Nanobody design against the DpiA response regulatory domain

The nanobody covered a patch of the response regulatory domain of Escherichia coli DpiA in which an exposed strand runs between two helices. One helix presents acidic side chains, while the other offers a hydrophobic surface beside an arginine.

Target sequence: TLLIVEDETPLAEMHAEYIRHIPGFSQILLAGNLAQARMMIERFKPGLILLDNYLPDGRGINLLHELVQAHYPGDVVFTTAASDMETVSEAVRCGVFDYLIKPIAYERLGQTLTRFR

Starting nanobody: QVQLQESGGGLVQAGGSLRLSCAASGHTVSDLSVGWFRQAPGKEREFVGAISKVRGTTSYADSVKDRFTISRDNAKNTVYLEMNNLKPEDTAVYYCAADRYYILYATKPDMYDYWGQGTQVTVSS

Predicted complex (target, then binder):
């Protein structure tokens, strides 16, 4: 199960349409803010989370820290703007599976998700 | 609480058409992720298609793509499954399912909290 945490719904839908054709990605969910993401992680226990840093109710990096402190067994792919290299460094220290710089090229996204499974 | 009621099933000859309705109550249908599933005797429930909450983006199983169309009427709080060019292998009990969370794509029934009782569709050859 993949959870996309992204407040731009049309963008998330475009990503999901691409991703659903990659073997192993048959369950794709969307959280439009961090509060929804926390509830959906509890309910659906996604194995992979595609996490944007800038959400209406806070920063994705804070959710990443929460998951690390809780020893969440799922993996995170962190996405952020190119101007946010300090946050990228912080995400790498948290042990994310990968990070992607927006705008996300589908070839790059495909490489990351195929490596995950 | 969200309740779903399917209607519109029946007997139809191969090549025919039917439109199923899924009437929702207890929640605004445009704020639900809604999926259609079907189950033939002795088989597991099979994904047919879905319509996303809010934007109404539709998706379909390959076996029904181009023959089935899902739509939503917010004024009637109802989701429709229009089935065209029906085949005997489309014979099944059809279920609508819903969830309050945003499901972009999900083919497994366990992703949905709310289920209707089902409506029988029988396609004669």
């Amino acid at each position: 199960t993949l959870l996309i945490v992204e407040d731009e719904t049309p963008l998330a839908e475009m990503h999901a349409e691409y991703i659903r054709h990659i073997p192993g990605f048959s369950q794709i969910l969307l959280a439009g803010n961090l509060a929804q993401a926390r509830m959906m992680i509890e309910r659906f226990k996604p194995g992979l989370i595609l996490l944007d840093n800038y959400l209406p109710d806070g920063r994705g990096i804070n959710l990443l820290h929460e998951l690390v402190q809780a020893h969440y067994p799922g993996d995170v792919v962190f996405t952020t703007a190119a101007s946010d290299m300090e946050t990228v460094s912080e995400a790498v220290r948290c042990g994310v599976f990968d990070y992607l710089i927006k705008p996300i090229a589908y070839e790059r996204l495909g490489q990351t998700l195929t490596r995950f499974r | 609480q969200v309740q779903l009621q399917e209607s519109g099933g029946g007997l139809v000859q191969a090549g025919g058409s039917l439109r199923l309705s899924c009437a929702a109550s207890g929640h605004t249908v445009s704020d639900l992720s809604v999926g259609w599933f079907r189950q033939a005797p002795g088989k597991e429930r099979e994904f047919v298609g879905a319509i996303s909450k809010v934007r109404g983006t539709t998706s379909y199983a390959d076996s029904v793509k181009d023959r089935f169309t899902i739509s939503r009427d917010n004024a009637k709080n109802t989701v429709y499954l229009e089935m065209n060019n029906l085949k005997p292998e489309d014979t099944a009990v059809y279920y609508c399912a819903a969830d309050r969370y945003y499901i972009l794509y999900a083919t497994k029934p366990d992703m949905y909290d709310y289920w209707g009782q089902g409506t029988q569709v029988t396609v004669s050859s």

Residues are numbered sequentially along each chain, with no antibody numbering scheme. All structures and changes in binding described here came from computation, and none was measured.

At the start, the binder's CDR3 lay along target strand residues Q27 to L30 and reached M39, M40, R43 and F44 on one helix. CDR2 met T9, P10 and E13 on the other. Each round mutated the working design, the best so far, and was compared with it.

Round 1 made Y112→E/D113→G in CDR3, where Y112 had grazed target R43 and D113 had formed a salt bridge with it. The pair was predicted to destabilize the complex severely and was dropped. The variant could not be placed reliably on the target. Losing the salt bridge and the aromatic ring, or loosening the loop with glycine, could each have contributed.

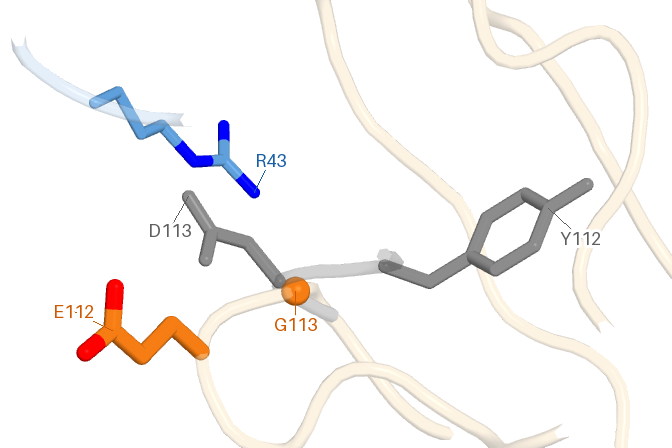
Y112→E/D113→G laid onto the earlier pose near target R43, with old side chains in gray, new ones in orange and target residues in blue. Here and below, any dashes link polar atoms that lie close in one sampled model; the text follows the consensus of the predictions, so the two can differ.

Round 2 combined L104→S/Y112→D. Binder L104 had nestled among target A12, E13, A16, I28, L29 and L30, with a backbone hydrogen bond to I28, while Y112 had only brushed R43. A large predicted destabilization ruled the variant out, and again no dependable pose emerged. Serine would cover little of that mostly nonpolar surface, but its effect could not be separated from that of the aspartate.

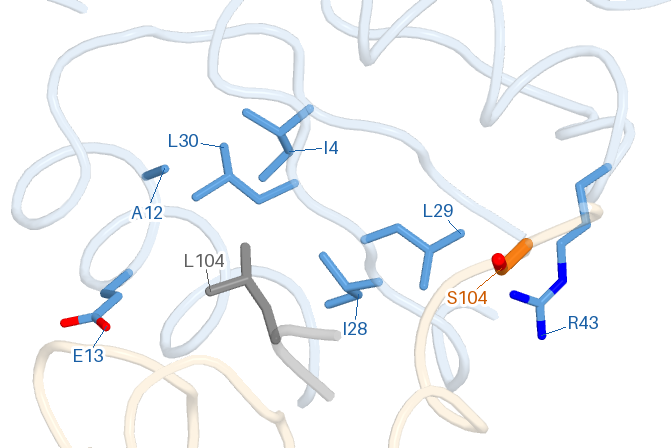
L104→S laid onto the earlier pose, among target residues including A12, E13, I28, L29 and L30.

In round 3, T57→L replaced a CDR2 threonine that had hydrogen bonded to target E13. Predicted stability was essentially unchanged, so threonine stayed. Leucine rested against E13, and binder L104 lost touch with target L29. The hydrogen bond seemed dispensable, perhaps because binder R55 and Y102 also engaged that glutamate.

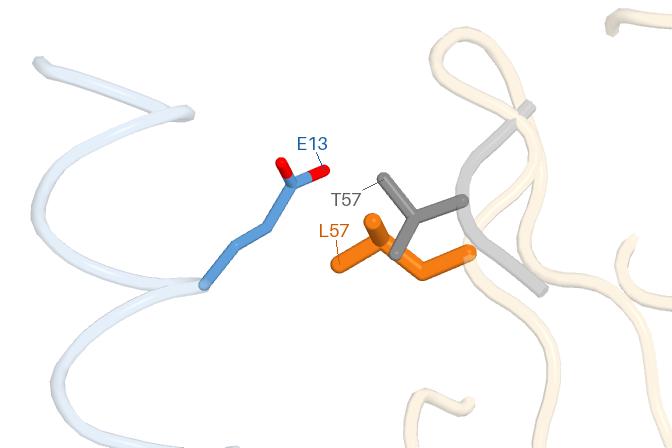
T57→L beside target E13.

Round 4 tried Y101→W on the CDR3 ring that lay against target M39, M40, R43 and F44. This was predicted to destabilize the complex and was not kept. Tryptophan reached the same residues, but the backbone hydrogen bond from binder M111 to R43 disappeared. The larger ring may have crowded the loop without finding new surface to cover.

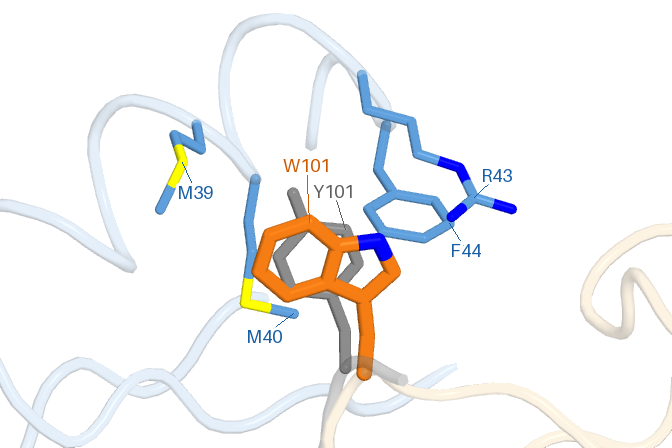
Y101→W with target M39, M40, R43 and F44.

Round 5 introduced L104→V/K108→E, altering the binder leucine between the target's strand and E13 helix, and a lysine that had leaned on target Q27. The prediction showed no real change, and neither was adopted. Valine kept the backbone bond to I28 but otherwise touched only A16 and I28, while glutamate still met Q27. Binder Y105 lost its packing against I28. A smaller hydrophobic residue appeared adequate at 104, although opposing effects could have cancelled.

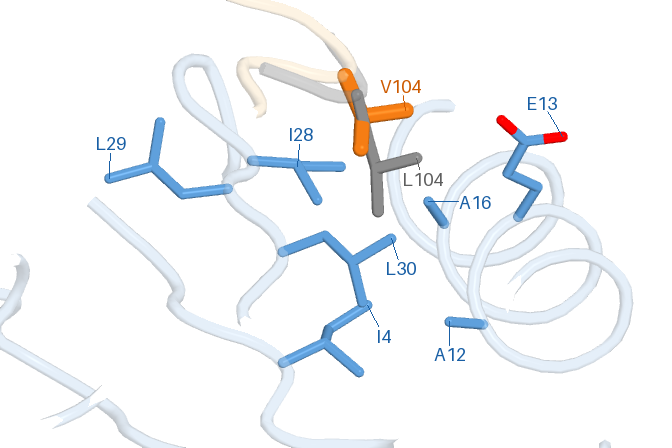
L104→V among target residues including A12, E13, A16, I28 and L30.

With T57→I, round 6 returned to the binder's hydrogen bond to target E13. The complex was predicted to be about as stable as before, and the working design stood. Like leucine, isoleucine lay against E13, and the contact between binder L104 and target L29 lapsed. Nonpolar contact apparently served about as well as a hydroxyl here.

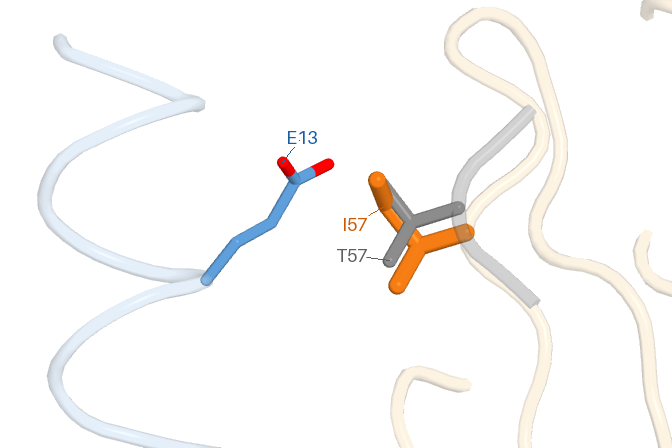
T57→I beside target E13.

Round 7 made Y105→Q. This CDR3 tyrosine had touched target R20, S26 and I28 and shared a backbone hydrogen bond with I28. Glutamine was predicted to destabilize the complex and was discarded. It retained the backbone bond and the R20 and I28 contacts, and added a hydrogen bond to the S26 backbone, while binder L104 lost L29. The new polar bond probably could not make up for the ring's broad face.

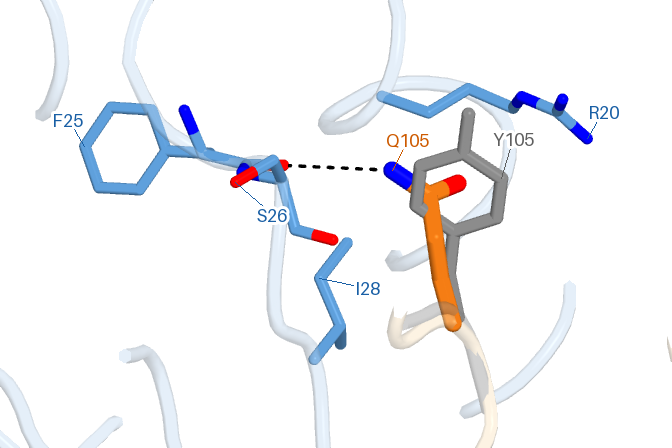
Y105→Q with target R20, F25, S26 and I28.

Round 8 paired R100→L/K108→E in CDR3. R100 had made no lasting contact with the target, and K108 had rested on Q27. Together they were predicted to stabilize the complex, and both entered the working design. L100 also stayed clear of the target and E108 still touched Q27, so the contacts did not explain the gain. Reduced positive charge or a better settled loop might, but neither mutation was tested alone.

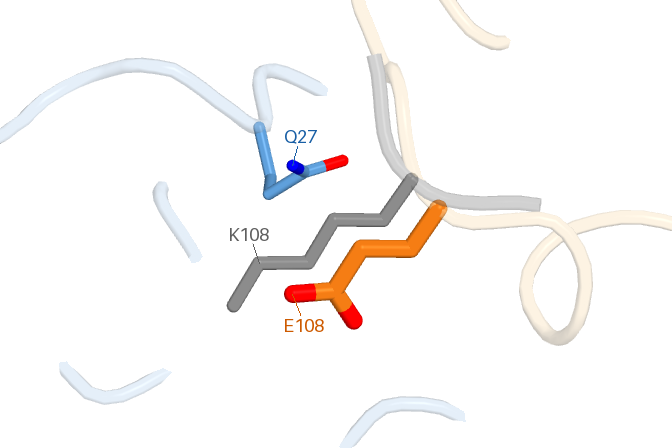
K108→E beside target Q27.

In round 9, Y101→F removed the hydroxyl from the binder ring facing target M39, M40, R43 and F44. The predicted effect was neutral, and tyrosine was retained. Phenylalanine made the same contacts. Taken with tryptophan, this suggested that the site suited a single aromatic ring and had little use for the hydroxyl.

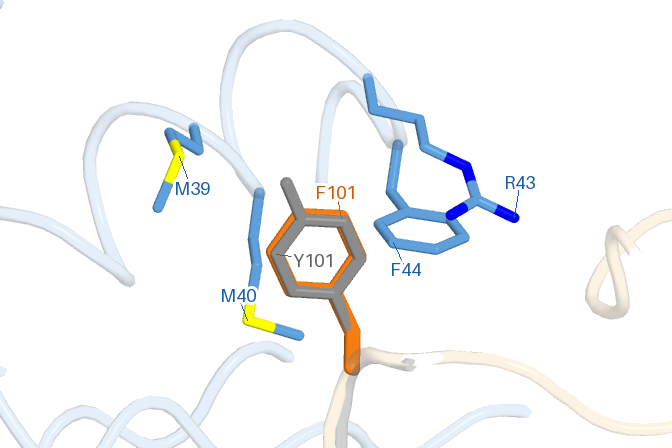
Y101→F with target M39, M40, R43 and F44.

Round 10 made Y102→Q/Y112→T. Binder Y102 had touched target T9 and L30, hydrogen bonded to E13 and paired its backbone with L30, whereas Y112 had only skimmed R43. The variant was predicted to destabilize the complex greatly and was set aside, with no trustworthy pose to inspect. Losing Y102's link between strand and helix was a plausible cause. However, every variant lacking Y112 had lost its pose, so that ring may have supported the loop, though it was never changed alone.

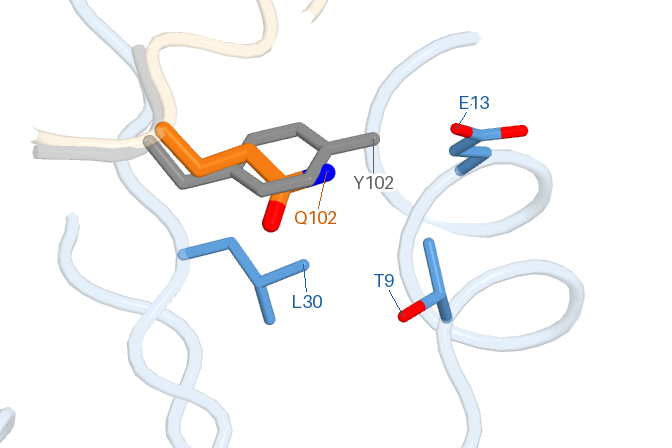
Y102→Q with target T9, E13 and L30.

Round 11 tested R55→N/Y102→E. In CDR2, R55 had covered target T9, P10 and E13 and formed a salt bridge with E13, the same glutamate that Y102 bonded. Destabilization was predicted, and both original residues stayed. N55 touched and hydrogen bonded to E13, E102 kept only its interactions with L30, and binder L104 lost E13. Removing a positive charge and adding a negative one near a target glutamate probably hurt, though each mutation's share was unknown.

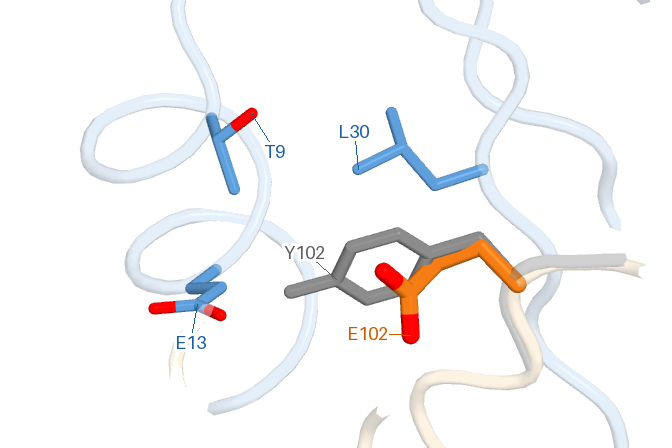
Y102→E with target T9, E13 and L30.

Round 12 made Y102→F alone, deleting the hydroxyl of the binder tyrosine that contacted target T9, E13 and L30. It was predicted to destabilize the complex and was rejected. The pose shifted, with F102 holding its backbone bond to L30 but now touching M40. Binder R55 lost T9 and its E13 salt bridge, and T57 lost its hydrogen bond. In their place, binder S52 bonded to E13 and V54 met T9 and P10. The hydroxyl had likely anchored the ring toward E13 and helped position CDR2.

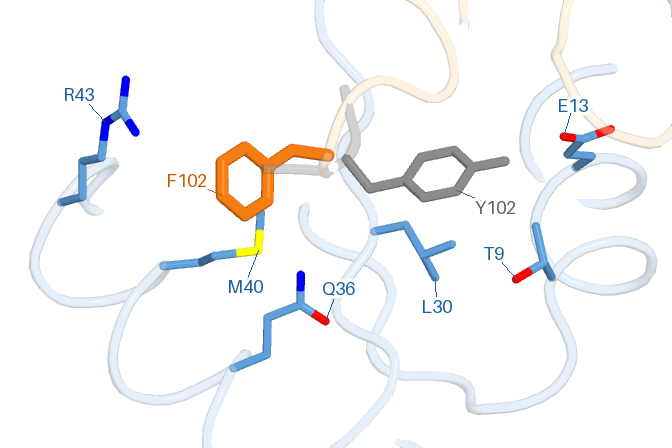
Y102→F among target residues including T9, E13, L30 and M40.

Round 13 tried I103→L at a CDR3 residue whose only partner had been target L29. The prediction was a more stable complex, so leucine joined the working design. It reached F44 as well as L29, although binder L104 gave up packing against A16 and I28, and E108 left Q27. Branching farther from the backbone probably let the side chain fit between the two hydrophobic target residues.

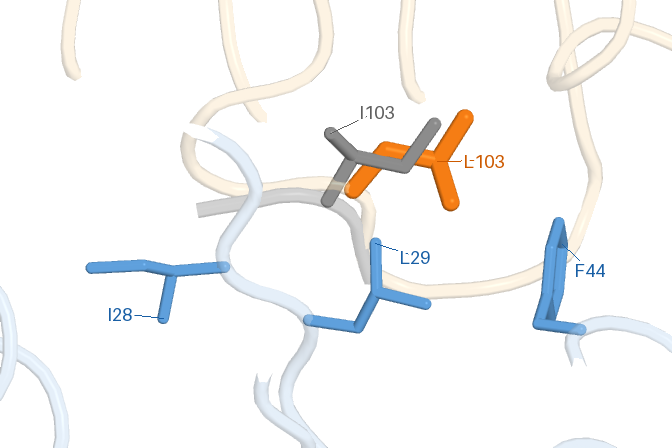
I103→L with target I28, L29 and F44.

In round 14, L103→Y put a ring where the binder's leucine had touched target L29 and F44. This was predicted to destabilize the complex sharply, and leucine remained. Tyrosine touched the same two residues, and the L104 and E108 contacts lost in round 13 returned, while binder M111 lost its backbone bond to R43. Those contacts hardly explained so large a penalty, but the ring may have been too bulky or polar for the space.

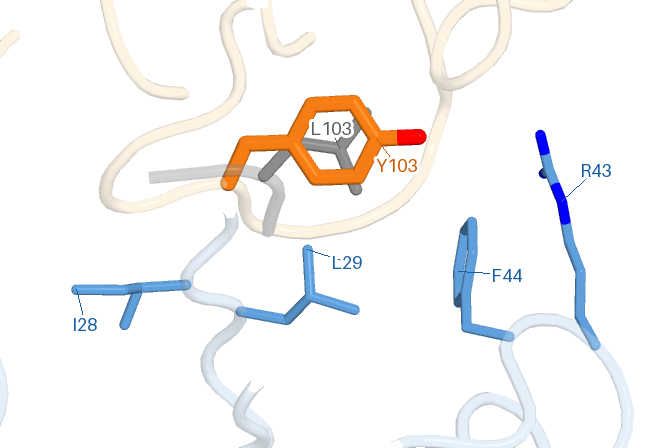
L103→Y with target I28, L29, R43 and F44.

Round 15 made L104→Y. By then this binder leucine touched target E13 and L30 and still had its backbone bond to I28. The predicted destabilization was large, and the mutation was abandoned. No convincing bound arrangement was found. Since valine had been tolerated, the likeliest reading was that the gap between helix and strand could not hold a tyrosine.

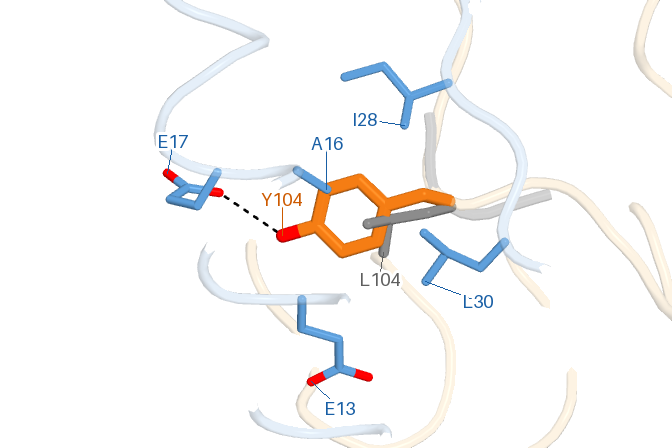
L104→Y with target E13, A16, E17, I28 and L30.

Round 16 introduced D99→S, replacing a CDR3 aspartate that had formed a salt bridge with target R43. Serine was predicted to stabilize the complex and was carried forward. It made no persistent target contact. The backbone hydrogen bond to R43 passed from binder M111 to D110, and Y101 lost M39. With binder D113 still pairing with R43, a second carboxylate may have been redundant, and removing it may have let the loop settle.

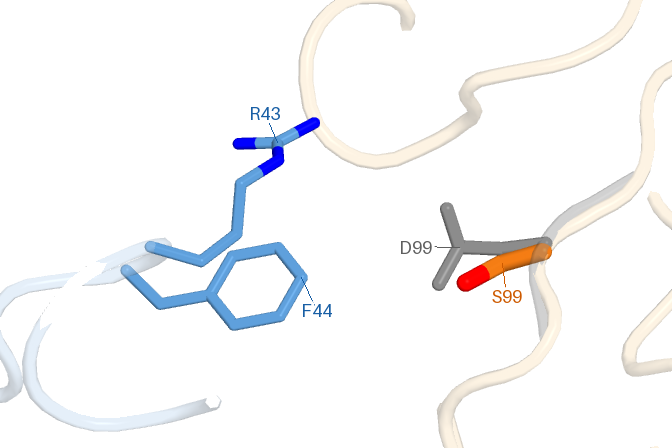
D99→S near target R43 and F44.

Round 17 made Y105→A. The binder tyrosine now lay against target A16, R20 and I28, with a hydrogen bond to E17 and its backbone bond to I28. A predicted destabilization left the working design as it was. Alanine kept only the I28 interactions. Binder L104 regained A16 and I28, and E108 regained Q27, but L103 lost both L29 and F44. As with glutamine, the result suggested that the ring mattered, possibly also in seating its neighbors.

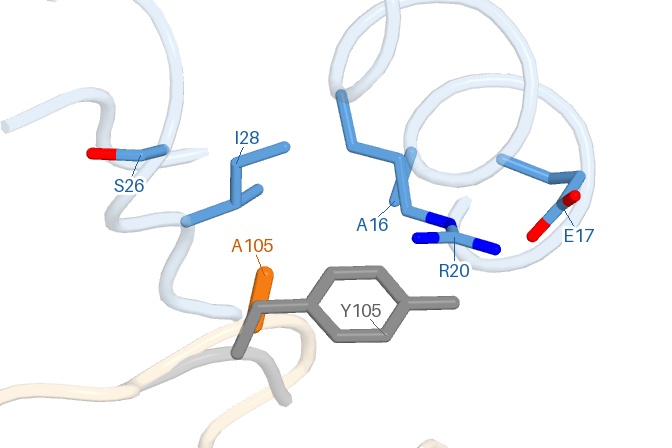
Y105→A with target A16, E17, R20, S26 and I28.

Round 18 tested L104→V by itself, shortening the binder side chain that touched target E13 and L30. Predicted stability barely moved, so leucine was kept. Valine touched E13 and A16 and preserved the backbone bond to I28, while binder S52 gained a hydrogen bond to E13 and Y102 gained packing against it. Either compact aliphatic residue seemed to fit.

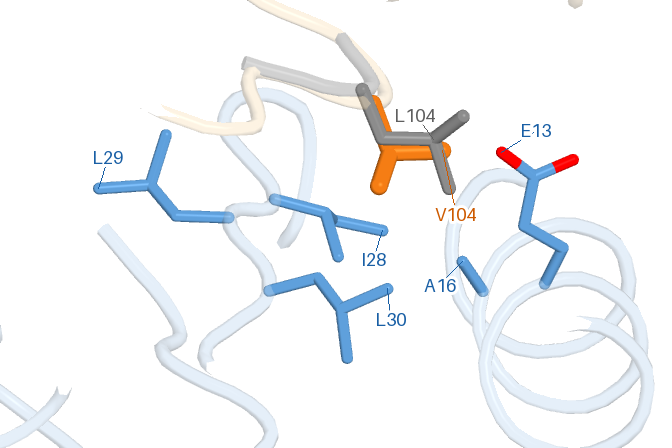
L104→V with target E13, A16, I28, L29 and L30.

The best design overall came from round 16 and carried D99→S/R100→L/I103→L/K108→E. It was predicted to form a far more stable complex than the starting nanobody, with a confidently modelled interface.

Final nanobody: QVQLQESGGGLVQAGGSLRLSCAASGHTVSDLSVGWFRQAPGKEREFVGAISKVRGTTSYADSVKDRFTISRDNAKNTVYLEMNNLKPEDTAVYYCAASLYYLLYATEPDMYDYWGQGTQVTVSS

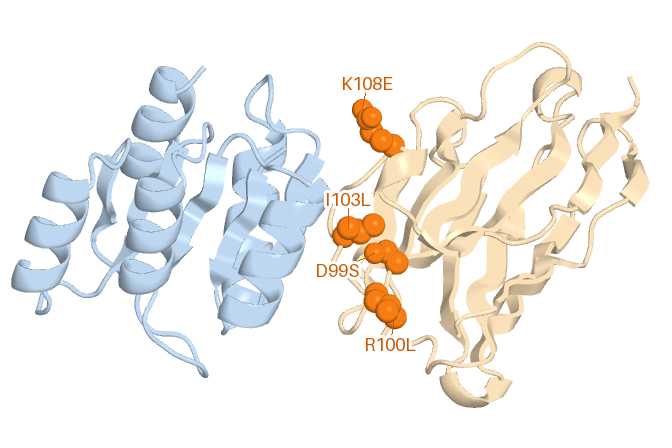
The final complex, with the target in pale blue, the binder in pale orange and side chains that differ from the start as orange spheres.

For this target, the predictions favored a CDR3 whose backbone paired with the exposed strand, through binder Y102 to target L30 and binder 104 and 105 to target I28, with T107 bonding to Q27. On the binder, they favored tyrosine or phenylalanine at 101 against target M40 and F44, and tyrosine at 102 for its bond to E13. Position 103 did best with leucine across L29 and F44, position 104 with leucine or valine, and position 105 with tyrosine over A16 and R20.

Around that core, the preferred design kept binder R55 paired with target E13 and D113 with target R43, although neither was tested alone. It had serine at 99 and the combination of L100 and E108, while 57 accepted threonine, leucine or isoleucine. The predictions argued against larger side chains such as tryptophan at 101 or tyrosine at 103 and 104, against removing the hydroxyl at 102 or the ring at 105, and, less certainly, against replacing Y112.